Designing a minibinder against an anti-anti-sigma factor

How does a small protein grip a surface that is partly oily and partly polar? The site on this target, an anti-anti-sigma factor from Cellulomonadaceae, mixes hydrophobic side chains with polar and charged ones across helices and loops. A binder has to cover the former without stranding the latter away from water. Every structure and binding effect described here is a computer prediction, not a measurement.

Target sequence: MLIADDVGEPVQTIALHSLEAQTSCALLILEWSIESAMSDEDVASGIAYRPHEDGSLVTLWGEVDAALRTEASEAMTFLVGRHGPVVIDVERVSFIDSAGIAFVLQVYMIGREAGQPVTLRNPTREFEDMLAIIGMDGEIEITRGVTAA

Starting binder sequence: SKFDIFWDMHEKIARIFRKRGNERGARAVGNALLVAFMHFVRKGDLEKLREEFEESLEELLEKGIVSEEEVEEVLEALEEFVEDLEAQMELEAQ

Predicted complex (target, then binder):
Amino acid sequence: MLIADDVGEPVQTIALHSLEAQTSCALLILEWSIESAMSDEDVASGIAYRPHEDGSLVTLWGEVDAALRTEASEAMTFLVGRHGPVVIDVERVSFIDSAGIAFVLQVYMIGREAGQPVTLRNPTREFEDMLAIIGMDGEIEITRGVTAA
Amino acid sequence: SKFDIFWDMHEKIARIFRKRGNERGARAVGNALLVAFMHFVRKGDLEKLREEFEESLEELLEKGIVSEEEVEEVLEALEEFVEDLEAQMELEAQ
């Protein structure tokens, strides 16, 4: 899945036509009519940990709910064993409920208690709205931009 | 930890609503639990957590999102949840 559906505005409508002026028709058809491309996230929804420089990267994607409990526990196990900054990447999250939000907050609280800088990378507007509802707006440093993965 | 206690309660809520097929209720109650729990984590007021969550349950009941039977089971689980959080607060104060 090389082109993730942006929440609220699918890339297909206008931006794809503008960008695709430089891209072959075969690539367009592949991206549009075919299932997701294989990458470091080979499943439709998930939570994954990897070491990142001297710290940690926790990546969430797809529908993040209680079905990902095992993946969340595995990521947490790796996370607590490592020092250094923590990045929580949520760019590719399409849906998240209270279970998913609680996991993100748990990562944040663990990092904060350990004196590790924690940043939330590329949250959607809906994600930020949920943080505001629970009183966490402005508490987690947010970064935006091109994902370094 | 407090989050371990939260997860246990969240699972109990999910089971209560799953056996009745009430996904709308499960989501609403899970959201209410998270809101009240995070206010408690930030401010340390366990009685406020109980009050906020019970008020949310009453509102959901009035709107027909949850049933009286569901609320009764959630309130039973709430007693254990509050007791576990109180014990955790005491451990952390040492």

The 94-residue binder meets the target with its first two helices. Each mutant is made from, and compared with, the working design, meaning the best binder so far.

Problem: Binder L34, in the second helix, lies against target S98, I101, A102 and I134. What does L34I do?

Solution: Predicted binding is weaker. Isoleucine keeps S98 and A102 but loses I101 and I134. It has the same atoms as leucine but branches nearer the backbone, which probably leaves it short of the hydrophobic patch.

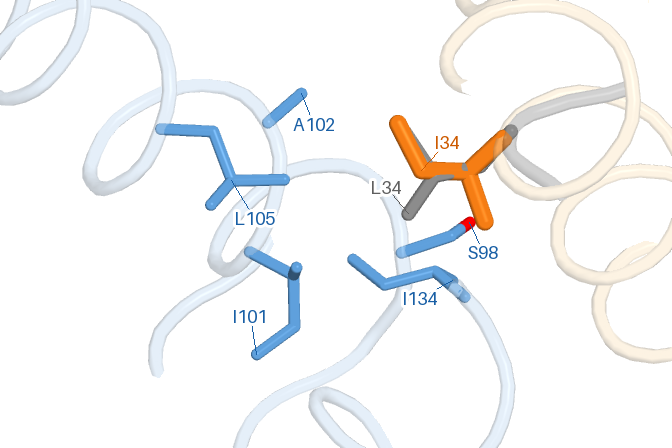
L34I beside target S98, I101, A102, L105 and I134, with the old side chain gray, the new one orange and target residues blue. These views use one predicted model apiece and draw its polar contacts as dashes; the text goes by what most predictions agree on, which may be fewer bonds.

Problem: Binder H10 hydrogen-bonds to target S98 and touches A99, binder A14 has no steady contact, and binder R42 hydrogen-bonds to the backbone of target G135. How do H10M, A14R and R42Q fare together?

Solution: The mutant has much weaker predicted binding. Both hydrogen bonds vanish, as does one from binder W7 to target Q106, and the binder shifts. M10 rests on target S98, while R14 only grazes target A66 and A67, and Q42 target M136. The lost polar anchors may explain the result, but no single change can be blamed.

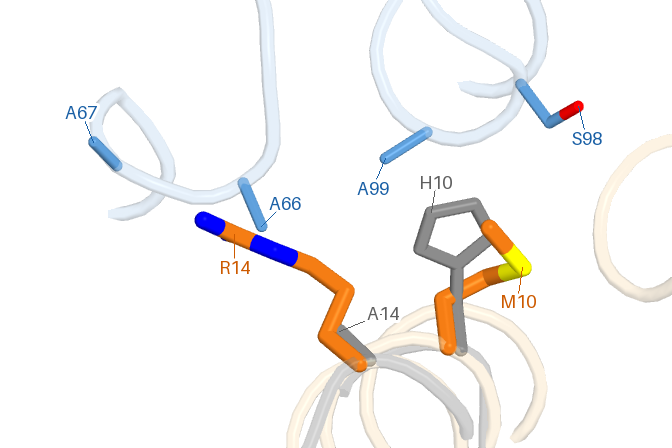
H10M and A14R near target A66, A67, S98 and A99, with the old binder laid onto the new pose.

Problem: Can L34M stand in for the binder leucine that contacts target S98, I101, A102 and I134?

Solution: Predicted binding becomes much weaker. Methionine gains target L105 but gives up I134. Its flexible, unbranched chain may fill this space less snugly than leucine's forked tip.

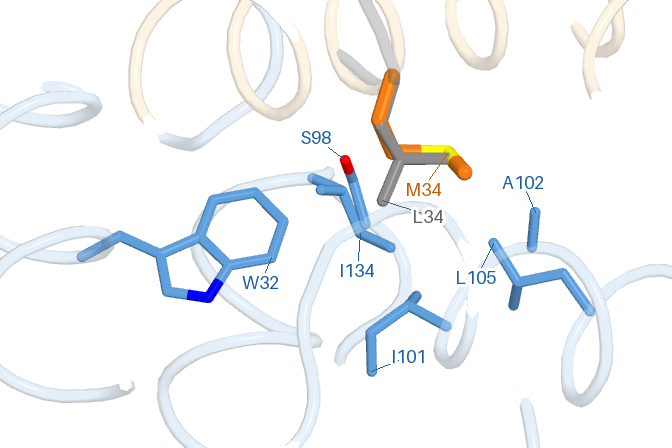
L34M among target S98, I101, A102, L105 and I134, with the old binder laid onto the new pose.

Problem: Binder N31, in the second helix, only brushes target S98. What follows from N31R?

Solution: Predicted binding is stronger, and this mutant becomes the working design. Arginine reaches target M130, plausibly laying the hydrocarbon part of its long chain against the methionine. Elsewhere, binder W7 gains target A66 and loses its hydrogen bond to Q106.

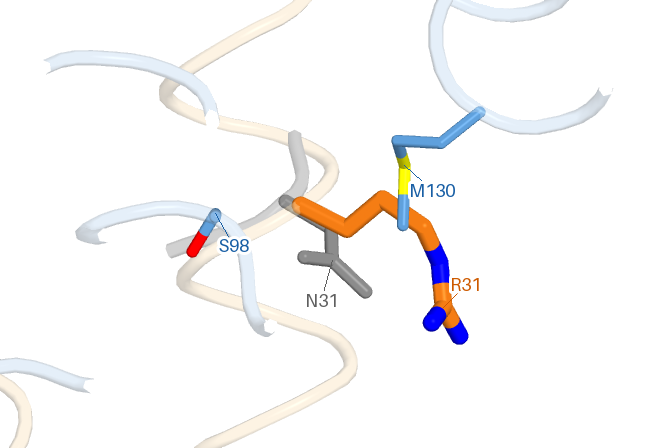
N31R with target S98 and M130.

Problem: Binder R31 now rests against target M130. What happens with R31Y?

Solution: The change makes predicted binding weaker. Yet tyrosine keeps M130, adds target D97 and S98, and hydrogen-bonds to the backbone of target I96. These contacts do not explain the loss, though a rigid ring may be harder to accommodate than a flexible chain.

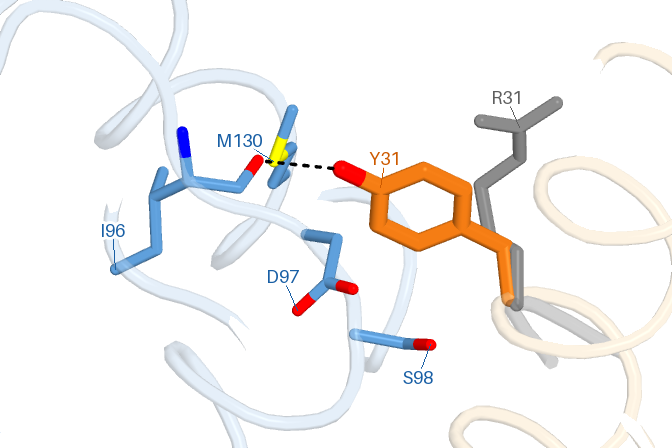
R31Y with target I96, D97, S98 and M130.

Problem: What if R31Q removes the charge from the binder side chain touching target M130?

Solution: Predicted binding is about the same, and the working design keeps arginine. Glutamine also reaches M130, suggesting that length and flexibility matter more here than positive charge.

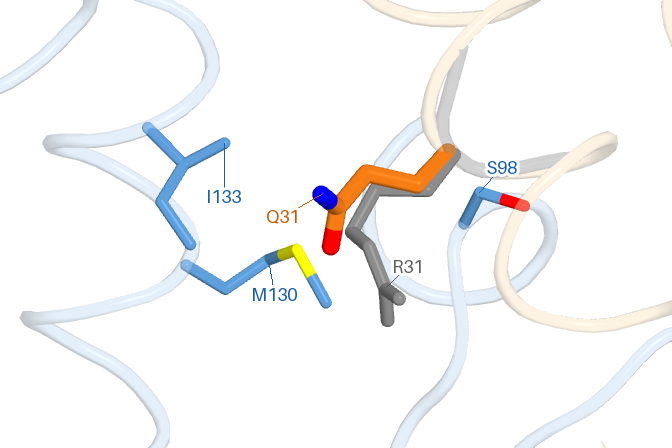
R31Q with target S98, M130 and I133.

Problem: Binder R27, in the second helix, leans on F95 in a target loop. How does R27I compare?

Solution: Weaker binding is predicted. Isoleucine finds no lasting partner, and binder F3 loses touch with target M109. Although a hydrophobic residue might seem to suit phenylalanine, this one is probably too short to reach it.

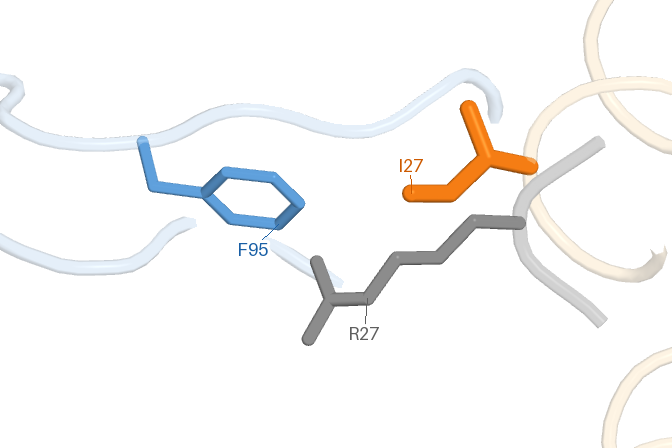
R27I with target F95.

Problem: Binder H10, in the first helix, hydrogen-bonds to target S98 and touches A99. What is the effect of H10L?

Solution: Predicted binding turns out much weaker. Leucine touches both residues but cannot form the hydrogen bond, and binder W7 loses target F103. Covering the serine without offering it a polar partner is likely costly, which also fits the earlier mutant containing H10M.

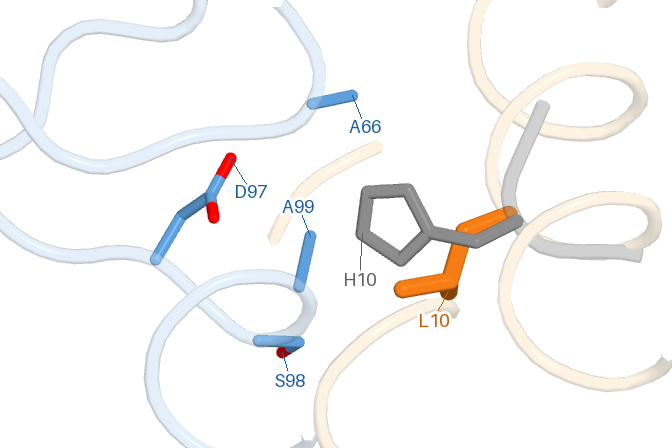
H10L with target A66, D97, S98 and A99.

Problem: Binder E11, in the first helix, lies against target R69 and forms a salt bridge with it. Where does E11L lead?

Solution: It leads to weaker predicted binding. Leucine touches target A66 instead, while binder W7 trades target F103 for L68. The new hydrophobic contacts apparently do not repay the loss of the charge pair.

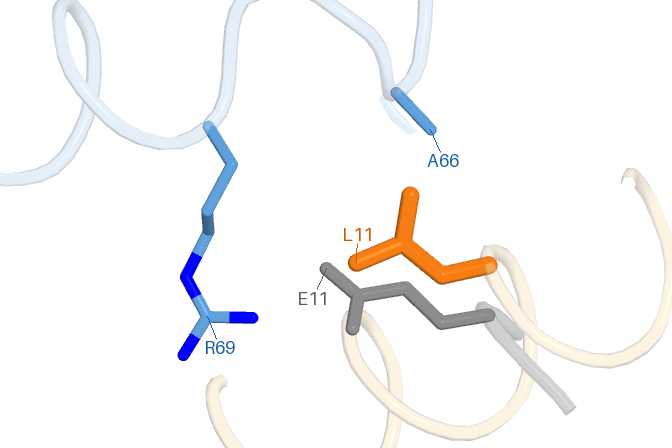
E11L with target A66 and R69.

Problem: Binder D4 grazes target R69, binder R27 touches target F95, and binder R31 touches target M130. What comes of combining D4E, R27Q and R31Q?

Solution: Predicted binding is essentially unchanged, so the working design stays. The longer E4 forms a salt bridge with R69, Q27 only skims target F95 and D97, and Q31 keeps M130. Since R31Q makes little difference alone, the other two changes may offset each other or may each matter little.

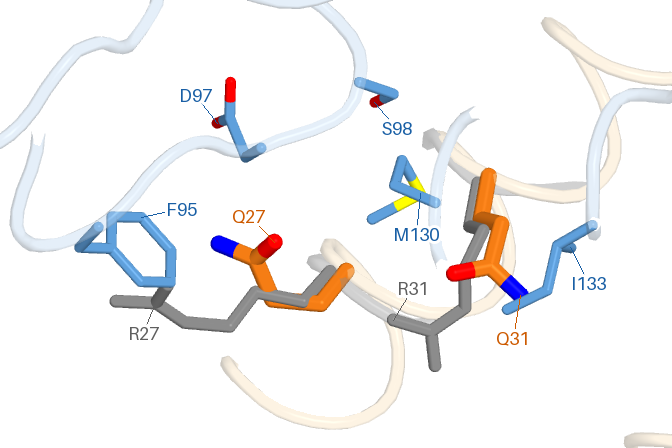
R31Q and R27Q with target F95, D97, S98, M130 and I133.

Problem: L34A shortens the binder side chain that meets target S98, I101, A102 and I134. How does the complex respond?

Solution: Much weaker binding is predicted, and the binder can no longer be placed reliably, so its contacts are unknown. A lone methyl group would presumably leave a gap in the middle of the interface.

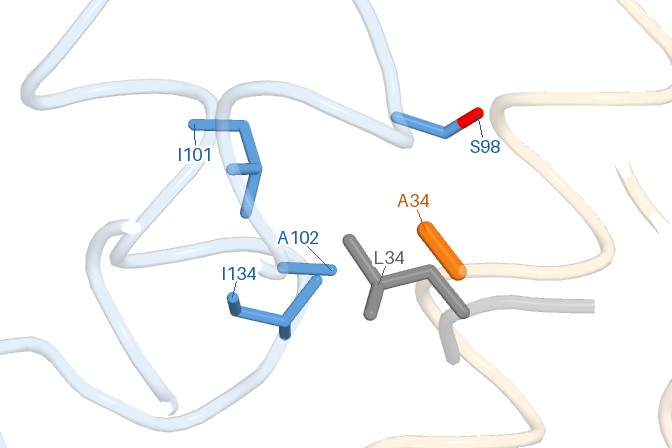
L34A with target S98, I101, A102 and I134.

Problem: Binder F3, near the start of the first helix, covers target A102, L105, Q106 and M109. What does F3S bring?

Solution: The result is much weaker predicted binding. Serine retains only Q106. Small and polar, it probably leaves exposed the hydrophobic stretch of target helix that the ring shields.

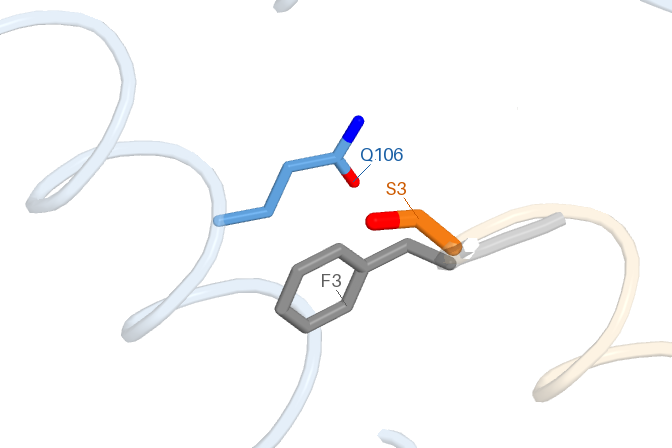
F3S with target Q106, with the old binder laid onto the new pose.

Problem: How does R31H alter the binder's hold at target M130, where the arginine rests?

Solution: For this mutant, predicted binding is much weaker. Histidine still touches M130 and adds target S98, so contacts alone offer no explanation. Together with tyrosine, it suggests that rings suit this position less than long, flexible chains.

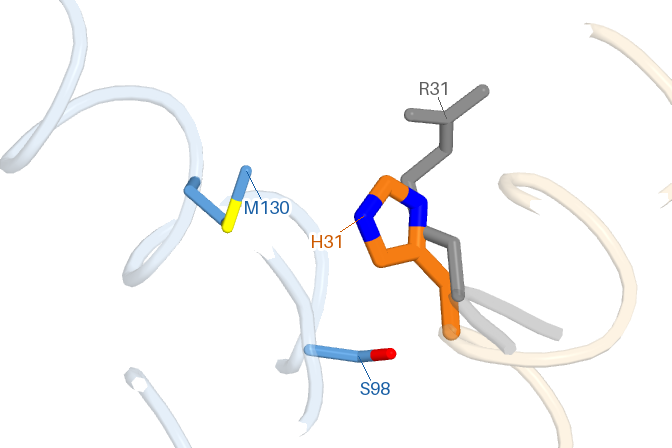
R31H with target S98 and M130.

Problem: Binder H10 hydrogen-bonds to target S98, binder E11 pairs with target R69, and binder L34 meets target S98, I101, A102 and I134. What is the joint effect of H10E, E11D and L34F?

Solution: Together they make predicted binding much weaker. E10 loses the hydrogen bond and scarcely reaches S98, while D11 keeps the salt bridge. F34 keeps leucine's partners and adds target L105 and M130, and binder R42 gains a salt bridge to target E139. Losing the histidine or crowding in a ring could be responsible, but the effects cannot be separated.

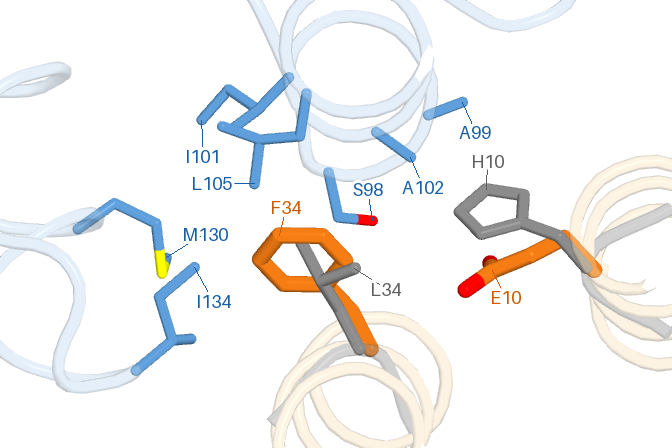
L34F and H10E with target S98, A99, I101, A102, L105, M130 and I134.

Problem: Binder F3 covers target A102, L105, Q106 and M109, while binder K63 and Q88, in the third and fourth helices, have no steady target contact. How do F3W, K63E and Q88E fare together?

Solution: Stronger binding is predicted, and all three changes enter the working design. W3 keeps A102, L105 and Q106 but not M109, and binder M38 gains target M136. Neither glutamate makes steady contact. The broader ring may cover the target helix better, but the added negative charge could also matter, and no mutant isolates either effect.

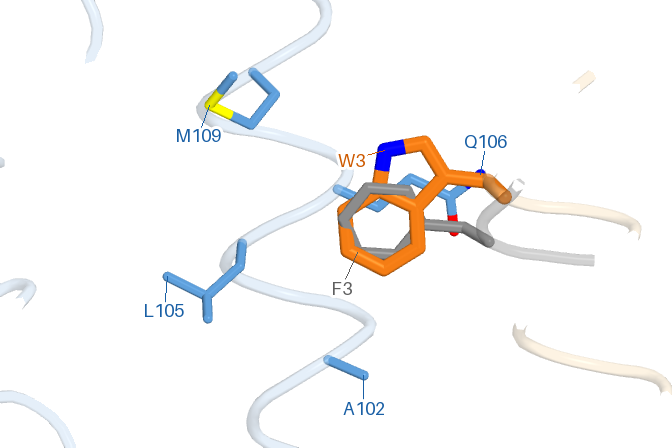
F3W with target A102, L105, Q106 and M109.

This last mutant is the best design overall. It carries F3W, N31R, K63E and Q88E, its predicted binding is much stronger than the starting binder's, and its interface is modelled with confidence.

Final binder sequence: SKWDIFWDMHEKIARIFRKRGNERGARAVGRALLVAFMHFVRKGDLEKLREEFEESLEELLEEGIVSEEEVEEVLEALEEFVEDLEAEMELEAQ

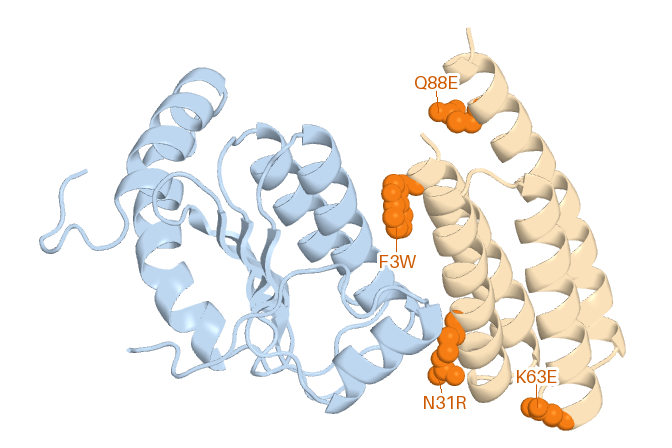
The final complex, with the target pale blue, the binder pale orange and side chains that differ from the start as orange spheres.

What does this target want from a binder? The predictions favor well-fitted hydrophobic cover for target I101, A102, L105 and I134. That means a large aromatic residue at binder position 3 and leucine at 34, where isoleucine, methionine and alanine all fall short. Binder F6, W7, V35 and M38 complete the cover, though none is changed in these mutants. At binder position 31, the predictions favor a long, flexible chain, arginine or glutamine, that reaches target M130.

Among polar contacts, they favor histidine at binder position 10, hydrogen-bonded to target S98. They also prefer glutamate to leucine at binder position 11 and arginine to isoleucine at 27, although neither position is among the final model's steady contacts. Binder R42 engages target G135 and E139, but its contribution is never isolated. The things to avoid are a small residue at binder position 3 or 34, a ring at 31, and hydrophobic replacements that erase a hydrogen bond or salt bridge. More contacts alone do not ensure stronger predicted binding.